Interviewer: The target is 5-formyltetrahydrofolate cyclo-ligase from Bacteroidales, and the binder is a nanobody.
Target sequence: MNKSELRKKIRILKHSVSLEQKKTESNKVFSIIESIPQFCRATNVLLYHSLPDEVITHEFIQKWHLKKNIFLPYVDNDYLQVRKYISGELKTGKFGIEEPTGPEINNLSNIDLVIVPGMAFDMKGNRLGRGKGYYDKLLRKMRCYKIGVCYNFQLLENIPVEEHDFPMDMVISPMNIIMCHD
Starting nanobody sequence: QVQLVESGGGSVQAGGSLRLSCAASGKISDLNYIGWFRQAPGKEREGVAALLLRIDFTYYADSVKGRFTVSLDNAKNTVYLQMNSLKPEDTALYYCAANPKTSRVITLGDSMDYWGQGTQVTVSA

Predicted complex (target, then binder):
Amino acid sequence: MNKSELRKKIRILKHSVSLEQKKTESNKVFSIIESIPQFCRATNVLLYHSLPDEVITHEFIQKWHLKKNIFLPYVDNDYLQVRKYISGELKTGKFGIEEPTGPEINNLSNIDLVIVPGMAFDMKGNRLGRGKGYYDKLLRKMRCYKIGVCYNFQLLENIPVEEHDFPMDMVISPMNIIMCHD
Amino acid sequence: QVQLVESGGGSVQAGGSLRLSCAASGKISDLNYIGWFRQAPGKEREGVAALLLRIDFTYYADSVKGRFTVSLDNAKNTVYLQMNSLKPEDTALYYCAANPKTSRVITLGDSMDYWGQGTQVTVSA
Repeated sequence: MNKSELRKKIRILKHSVSLEQKKTESNKVFSIIESIPQFCRATNVLLYHSLPDEVITHEFIQKWHLKKNIFLPYVDNDYLQVRKYISGELKTGKFGIEEPTGPEINNLSNIDLVIVPGMAFDMKGNRLGRGKGYYDKLLRKMRCYKIGVCYNFQLLENIPVEEHDFPMDMVISPMNIIMCHD
Repeated sequence: QVQLVESGGGSVQAGGSLRLSCAASGKISDLNYIGWFRQAPGKEREGVAALLLRIDFTYYADSVKGRFTVSLDNAKNTVYLQMNSLKPEDTALYYCAANPKTSRVITLGDSMDYWGQGTQVTVSA
């Protein structure tokens, strides 16, 4: 199965999941994240503002933005840029997607932890994105710990990968935690 | 191979307490998961409480939060389940279960490599 076929299969599976199930499963994912040392020790966390078909981050952002520095990406041409999240300050950007309004961060070396969505992940931490390469370019600039988050059906034994992909250090789904190294 | 032996089951009235023990034959430091499942008659086996040792995380099912406590005694190579404020719906066969440290996957489901024989807990009204 090639990347395009896999993305199509995953999109179909995403449509079969109710909002209530998404909320319940997303809460399980972030309950795990809240308890691990990588999050507990992190001061500067790059998160994402979830789209309807992603593991939901909205409540997690509200819970933690006053206790940690939460950063969110936004699209600028062919790249993701990063801004600090300011409480209640999102704007509708290009293509109707909500974007952060806080100070832009040019030096990503201060990010302690990045939490990354994807279409699929595998047991080695490989990530399949939506096909635009946004996170591939962003992660290339970062050396911090990388956690992929997904629903259980998005976690596969193997996915098609390119030679230059940057794997996750950990993948978390509602029922599984994958230690991608060792 | 790790062998798991449960003990401490028995009968108690509602509101009472019991402490289950799970003695492991191998080092608990060689595990990524050790914890407790239960199965009531006619129901599916469900996770109750566990130590996810590799990520230093303690799991509790919603139905037992605040009433049950899982703990570890490294010197005795034993995991405990302290069960307080017991209810009739806690009546079940309780199993100790574990996965080896070599597993990259830490599951919260019942796909475990090692299982004990189980110990019965009966809570009467």
Every structure and every outcome we discuss is computed by a structural model, plausible but never measured. The first candidate is G109N. Stronger binder, weaker binder, or no change?

Designer: Counting residues straight along the chain, G109 sits in the nanobody's CDR3 and only grazes the target's M175. Weaker binder, by prediction. N109 settles into no dependable position against the target. Glycine has no side chain, so the likely problem is that asparagine adds bulk where there is little room for it.

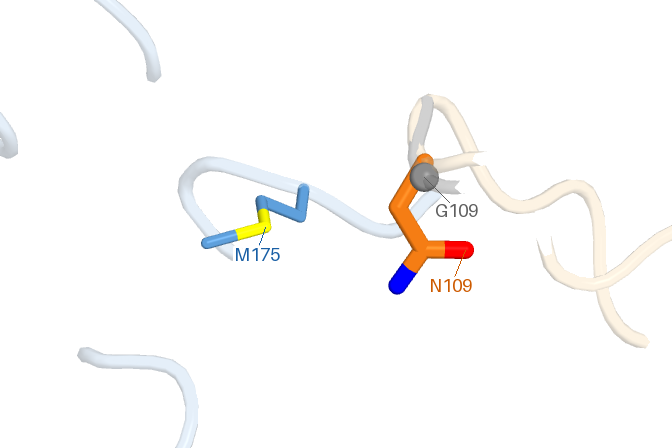
G109N close up, with the old side chain in gray, the new one in orange and the target's M175 in blue. Here and below, any dashes link polar atoms that lie close in one sampled model; only those that persist from model to model count as bonds in the text.

Interviewer: Next door is L108N, again on the starting design. How is it expected to bind compared with the running best?

Designer: L108, also in CDR3, packs against the target's M175 and pairs with it backbone to backbone. The variant is predicted to bind more weakly than the running best. The model gives no trustworthy placement for N108. The probable reason is polarity: asparagine is a poor replacement for a greasy side chain resting on methionine.

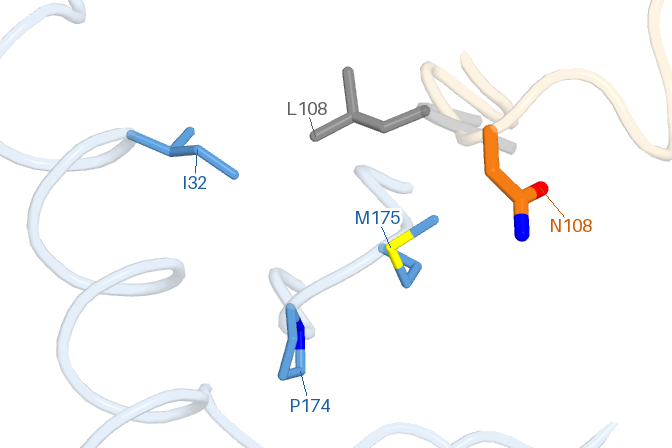
L108N laid onto the earlier design's pose, near the target's I32, P174 and M175.

Interviewer: Moving to CDR2, the candidate is L52F. Does it compromise recognition of the target?

Designer: L52 makes only a light contact with the target's I177. Yes, recognition is predicted to be compromised. F52 has no reliable pose, so its new contacts can't be read. Both side chains are hydrophobic, which points to size and shape: the larger aromatic ring may simply not fit.

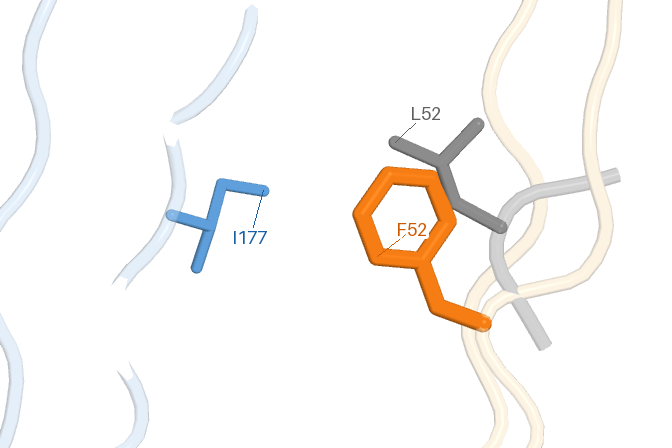
L52F close up, beside the target's I177.

Interviewer: Then R54F, in the same loop. Is it worth synthesizing if my goal is a stronger predicted binder?

Designer: R54 lays its side chain against the target's M179, with the acidic D182 nearby. No, it is predicted to bind far more weakly. The model can't place F54 with any confidence. Phenylalanine could still pack on a methionine, so the more likely loss is arginine's positive charge.

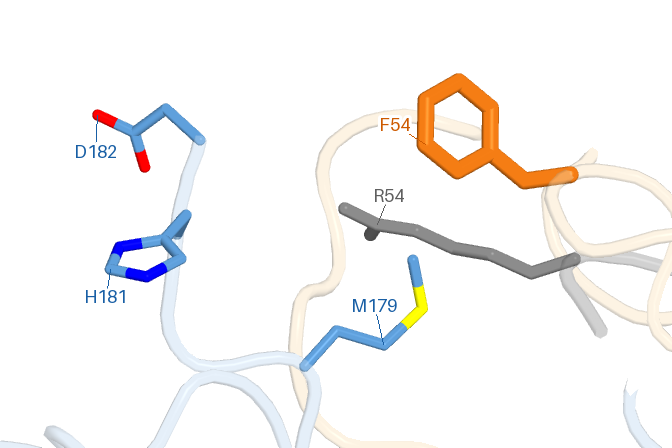
R54F close up, with the target's M179, H181 and D182.

Interviewer: Back in CDR3, I106V is a small trim. Is it something I'd regret ordering, binding-wise?

Designer: I106 pairs backbone to backbone with the target's I177 and packs on M179. Probably, since binding is predicted to get worse. V106 ends up without a dependable pose. Valine is just as hydrophobic but slightly smaller, so the likely cost is lost packing.

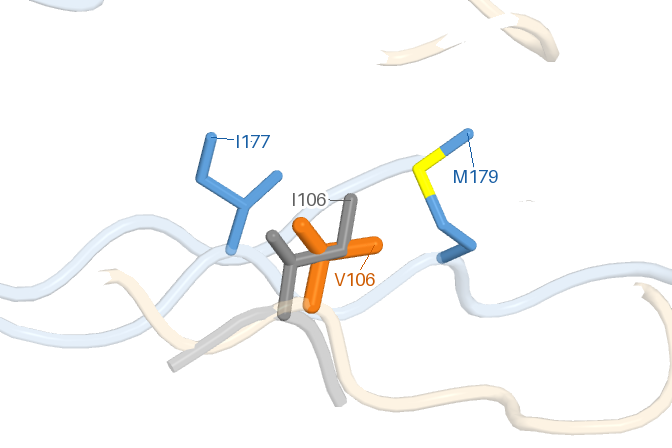
I106V close up, with the target's I177 and M179.

Interviewer: T107S is another small trim, one residue along. Stronger, weaker, or no change?

Designer: T107 touches the target's M175 and N176 only lightly here. Weaker binder, by prediction. S107 has no clear placement. Serine keeps the hydroxyl and drops a methyl group, so that methyl may matter, though such faint contacts explain little.

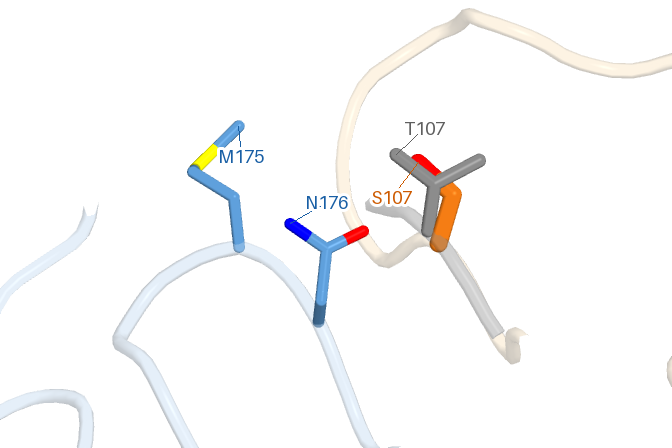
T107S close up, with the target's M175 and N176.

Interviewer: The next candidate puts an acid in CDR3: V105D. How should it bind compared with the running best?

Designer: V105 packs on the target's I178. The variant is predicted to bind much more weakly than the running best, and D105 finds no credible pose. A negative charge is a bad match for a hydrophobic neighbor such as isoleucine, which is the likely reason.

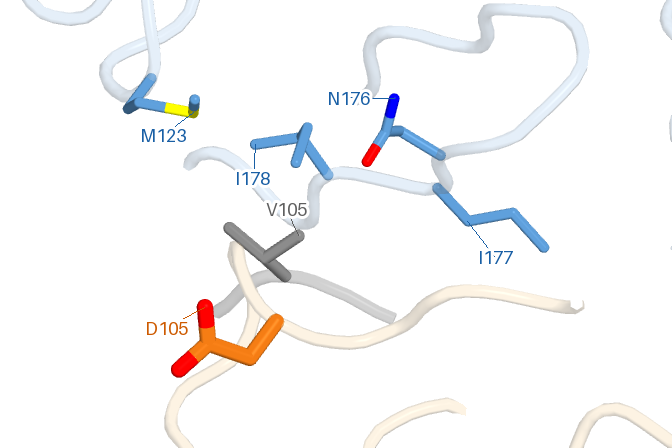
V105D close up, with the target's M123, N176, I177 and I178.

Interviewer: I106 again, this time made much larger, as I106W. Does that compromise recognition?

Designer: The isoleucine being replaced is the one that pairs with the target's I177 and packs on M179. Yes, recognition is predicted to suffer. W106 has no position the model is sure of. Tryptophan is hydrophobic too, so its bulk is the likelier fault.

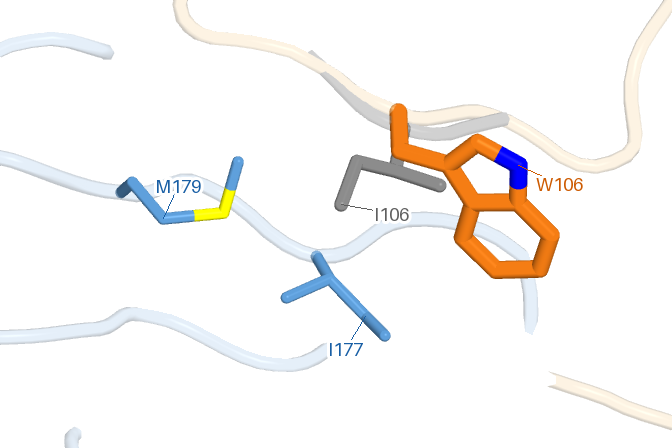
I106W close up, with the target's I177 and M179.

Interviewer: And G109 with a greasy side chain in place of a polar one, G109L. Is it worth synthesizing if I want a stronger predicted binder?

Designer: The glycine, as before, just brushes the target's M175. No, it is predicted to bind more weakly. L109 can't be placed reliably. Asparagine and leucine differ in polarity but both fall short here, which suggests that any sizeable side chain is the trouble.

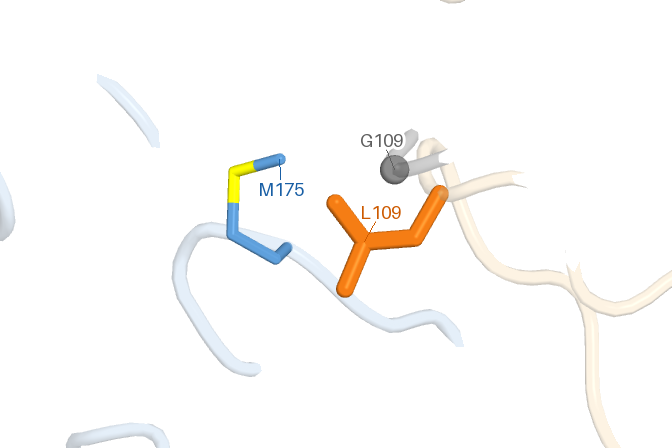
G109L close up, with the target's M175.

Interviewer: K101R swaps one positive charge for another in CDR3. Would I regret ordering it?

Designer: K101 has no lasting contact with the target. No, it is predicted to improve binding, so R101 is carried forward in the running best. R101 makes no steady contact either, and the contacts don't explain the gain.

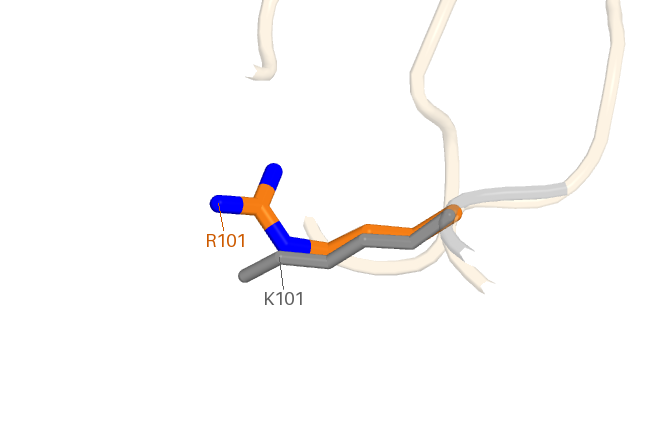
K101R close up, with no target residue near enough to be drawn.

Interviewer: On that new running best, the candidate is I55A in CDR2. Stronger, weaker, or no change?

Designer: I55 packs on the target's I177 and M179. No change, by prediction, so the running best keeps I55. A55 holds on to M179 but gives up I177. Elsewhere the nanobody's F57 picks up packing on P37 and I177, and its K65 gains a hydrogen bond to S31. Those gains may offset the smaller side chain.

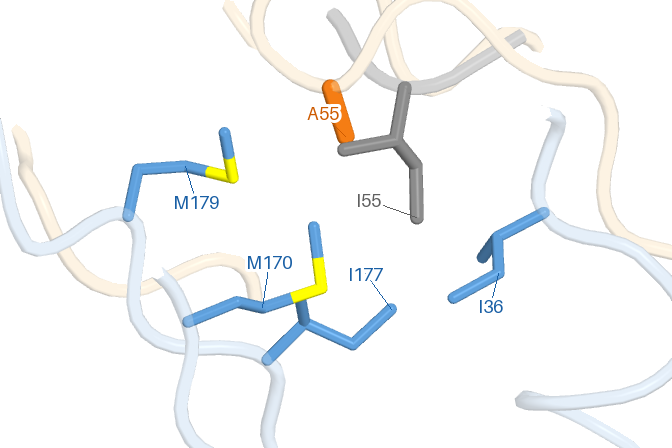
I55A close up, with the target's I36, M170, I177 and M179.

Interviewer: V105E brings the other acid to that CDR3 position. How is it expected to bind compared with the running best?

Designer: V105 now packs on the target's N176 as well as I178. The variant is predicted to bind much more weakly. E105 has no pose worth trusting. As with aspartate, the likely reason is a charge placed where a hydrophobic side chain belongs.

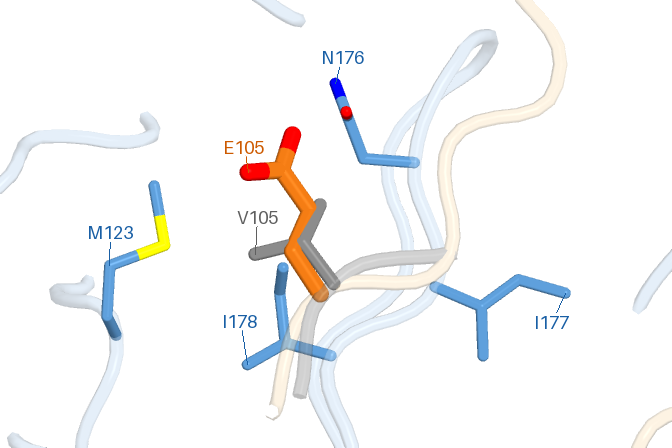
V105E close up, with the target's M123, N176, I177 and I178.

Interviewer: T107S returns, now alongside R101. Does it compromise recognition this time?

Designer: In this background T107 does more: its side chain hydrogen-bonds to the backbone of the target's M175 and to N176. Yes, recognition is predicted to be badly compromised. No steady arrangement emerges for S107. Serine could in principle make the same hydrogen bonds, so the missing methyl group is again the best guess.

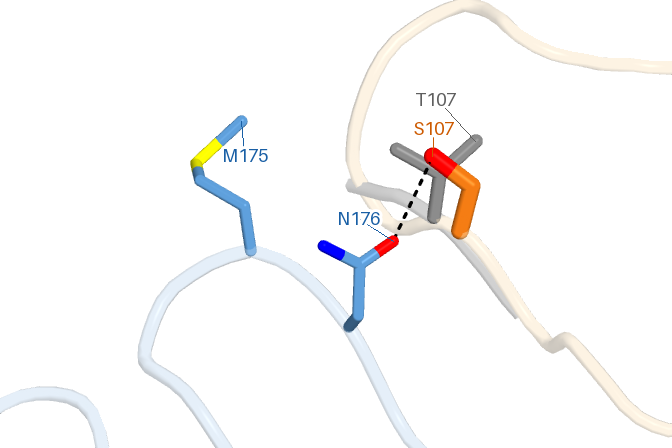
T107S in the R101 background, with the target's M175 and N176.

Interviewer: F57S, in CDR2, trades a large aromatic for a small polar residue. Is that worth synthesizing for a stronger predicted binder?

Designer: F57 packs on the target's I32 and S35. Yes, likely well worth it: the predicted gain is large, and S57 joins R101 in the running best. S57 packs on S35 and I36 and hydrogen-bonds to S35, both side chain and backbone. Nearby, the backbone of T58 gains a hydrogen bond to S35, and K65 gains one to S31. Some contacts go: R54 to the backbone of H181, I106 to M179, and T107 to the backbone of M175. The smaller side chain probably lets this part of the nanobody sit better against S35.

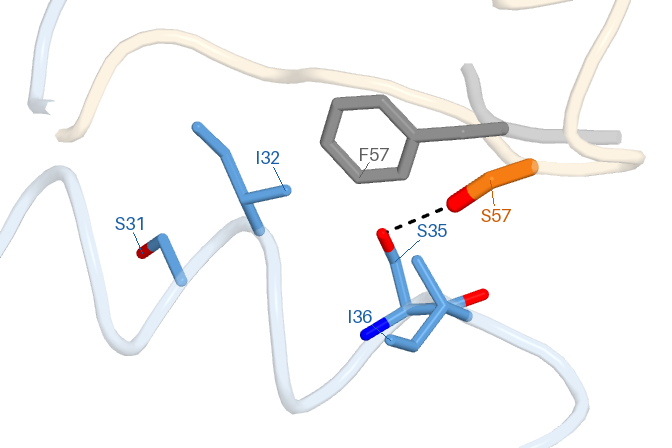
F57S close up, with the target's S31, I32, S35 and I36.

Interviewer: Close by is Y59R. Is that one I'd regret, binding-wise?

Designer: Y59 has no steady contact with the target. Probably, because binding is predicted to get far worse. R59 just skims S31, I32 and S35, while S57 loses its packing on S35 and T58 and K65 lose their hydrogen bonds to S35 and S31. A long, charged side chain seems to disturb its neighbors without earning a firm contact of its own.

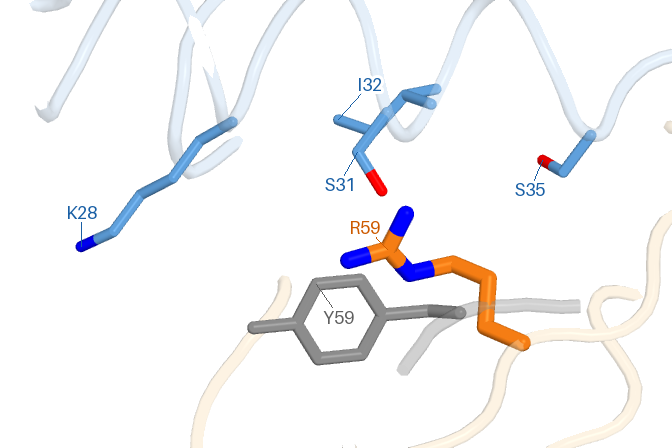
Y59R close up, with the target's K28, S31, I32 and S35.

Interviewer: Position 57 again: S57A removes the hydroxyl. Stronger, weaker, or no change?

Designer: S57 is the residue hydrogen-bonded to S35 and packed on S35 and I36. Stronger binder, by prediction, so A57 replaces it in the running best. A57 keeps the packing and gives up the hydrogen bonds, while I106 gains packing on I177. Perhaps a small nonpolar side chain suits I36 better, and the lost hydrogen bonds were worth little overall.

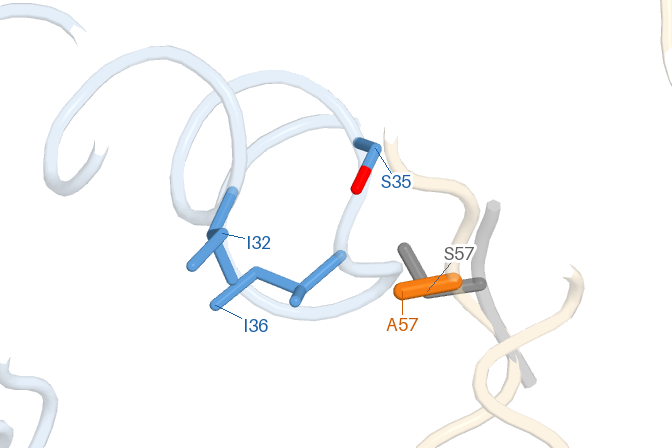
S57A close up, with the target's I32, S35 and I36.

Interviewer: Now I106Y, on the design with R101 and A57. How is it expected to bind compared with the running best?

Designer: I106 pairs with the target's I177 through its backbone and packs on it. The variant is predicted to bind much more weakly. Y106 keeps both contacts and adds packing on M179, and R104 gains a hydrogen bond to the backbone of M123. But CDR2 pays: R54 loses M179, I55 loses I177 and D56 loses P37. Tyrosine's size probably pushes that loop out of place.

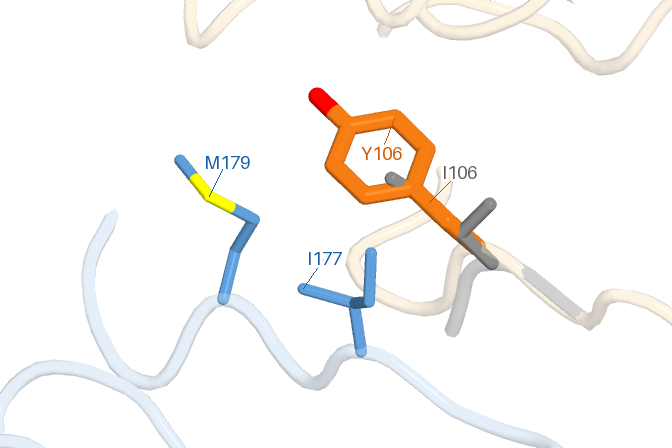
I106Y close up, with the target's I177 and M179.

Interviewer: So which design finishes best?

Designer: The starting nanobody with K101R and F57A, the alanine having come by way of serine. It is predicted to bind far better than the start.
Final nanobody sequence: QVQLVESGGGSVQAGGSLRLSCAASGKISDLNYIGWFRQAPGKEREGVAALLLRIDATYYADSVKGRFTVSLDNAKNTVYLQMNSLKPEDTALYYCAANPRTSRVITLGDSMDYWGQGTQVTVSA

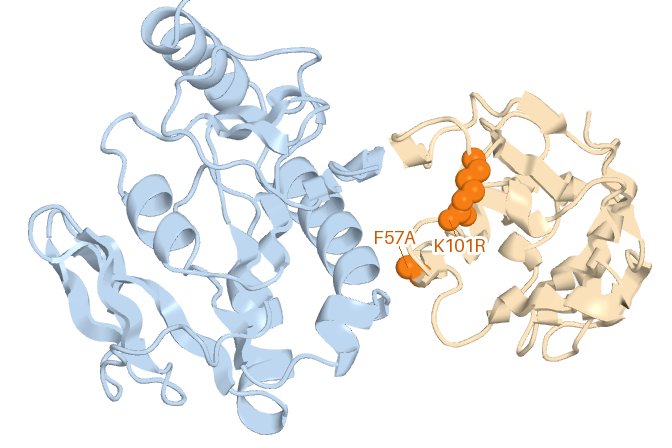
The whole final complex, target in pale blue and nanobody in pale orange, with the changed side chains, R101 and A57, as orange spheres.

Interviewer: What does this target want from a binder?

Designer: The predictions favor a CDR3 that runs along the target's M175 to M179 stretch, pairing backbone to backbone through R104, I106 and L108. Side chains there should be hydrophobic and the right size. Position 106 favors isoleucine over valine, tryptophan or tyrosine; 108 favors leucine over asparagine; and 105 favors valine, with acids to be avoided. T107 is better left alone than trimmed to serine, and G109 better left without a side chain.

In CDR2, position 57 wants something small beside S35 and I36: serine is predicted to beat phenylalanine, and alanine to beat serine. R54 is worth keeping, since the final model shows it bridging to the acidic D182, as R104 does. L52 should not grow to phenylalanine, nor Y59 become arginine. I55 looks more forgiving, though alanine was tried there only while F57 was still present. Outside the loops, K65 reaches S31 and E34, a good use of positive charge, although the target's K63 lies close by. The benefit of R101 remains unexplained, so it is a result to keep rather than a rule to generalize.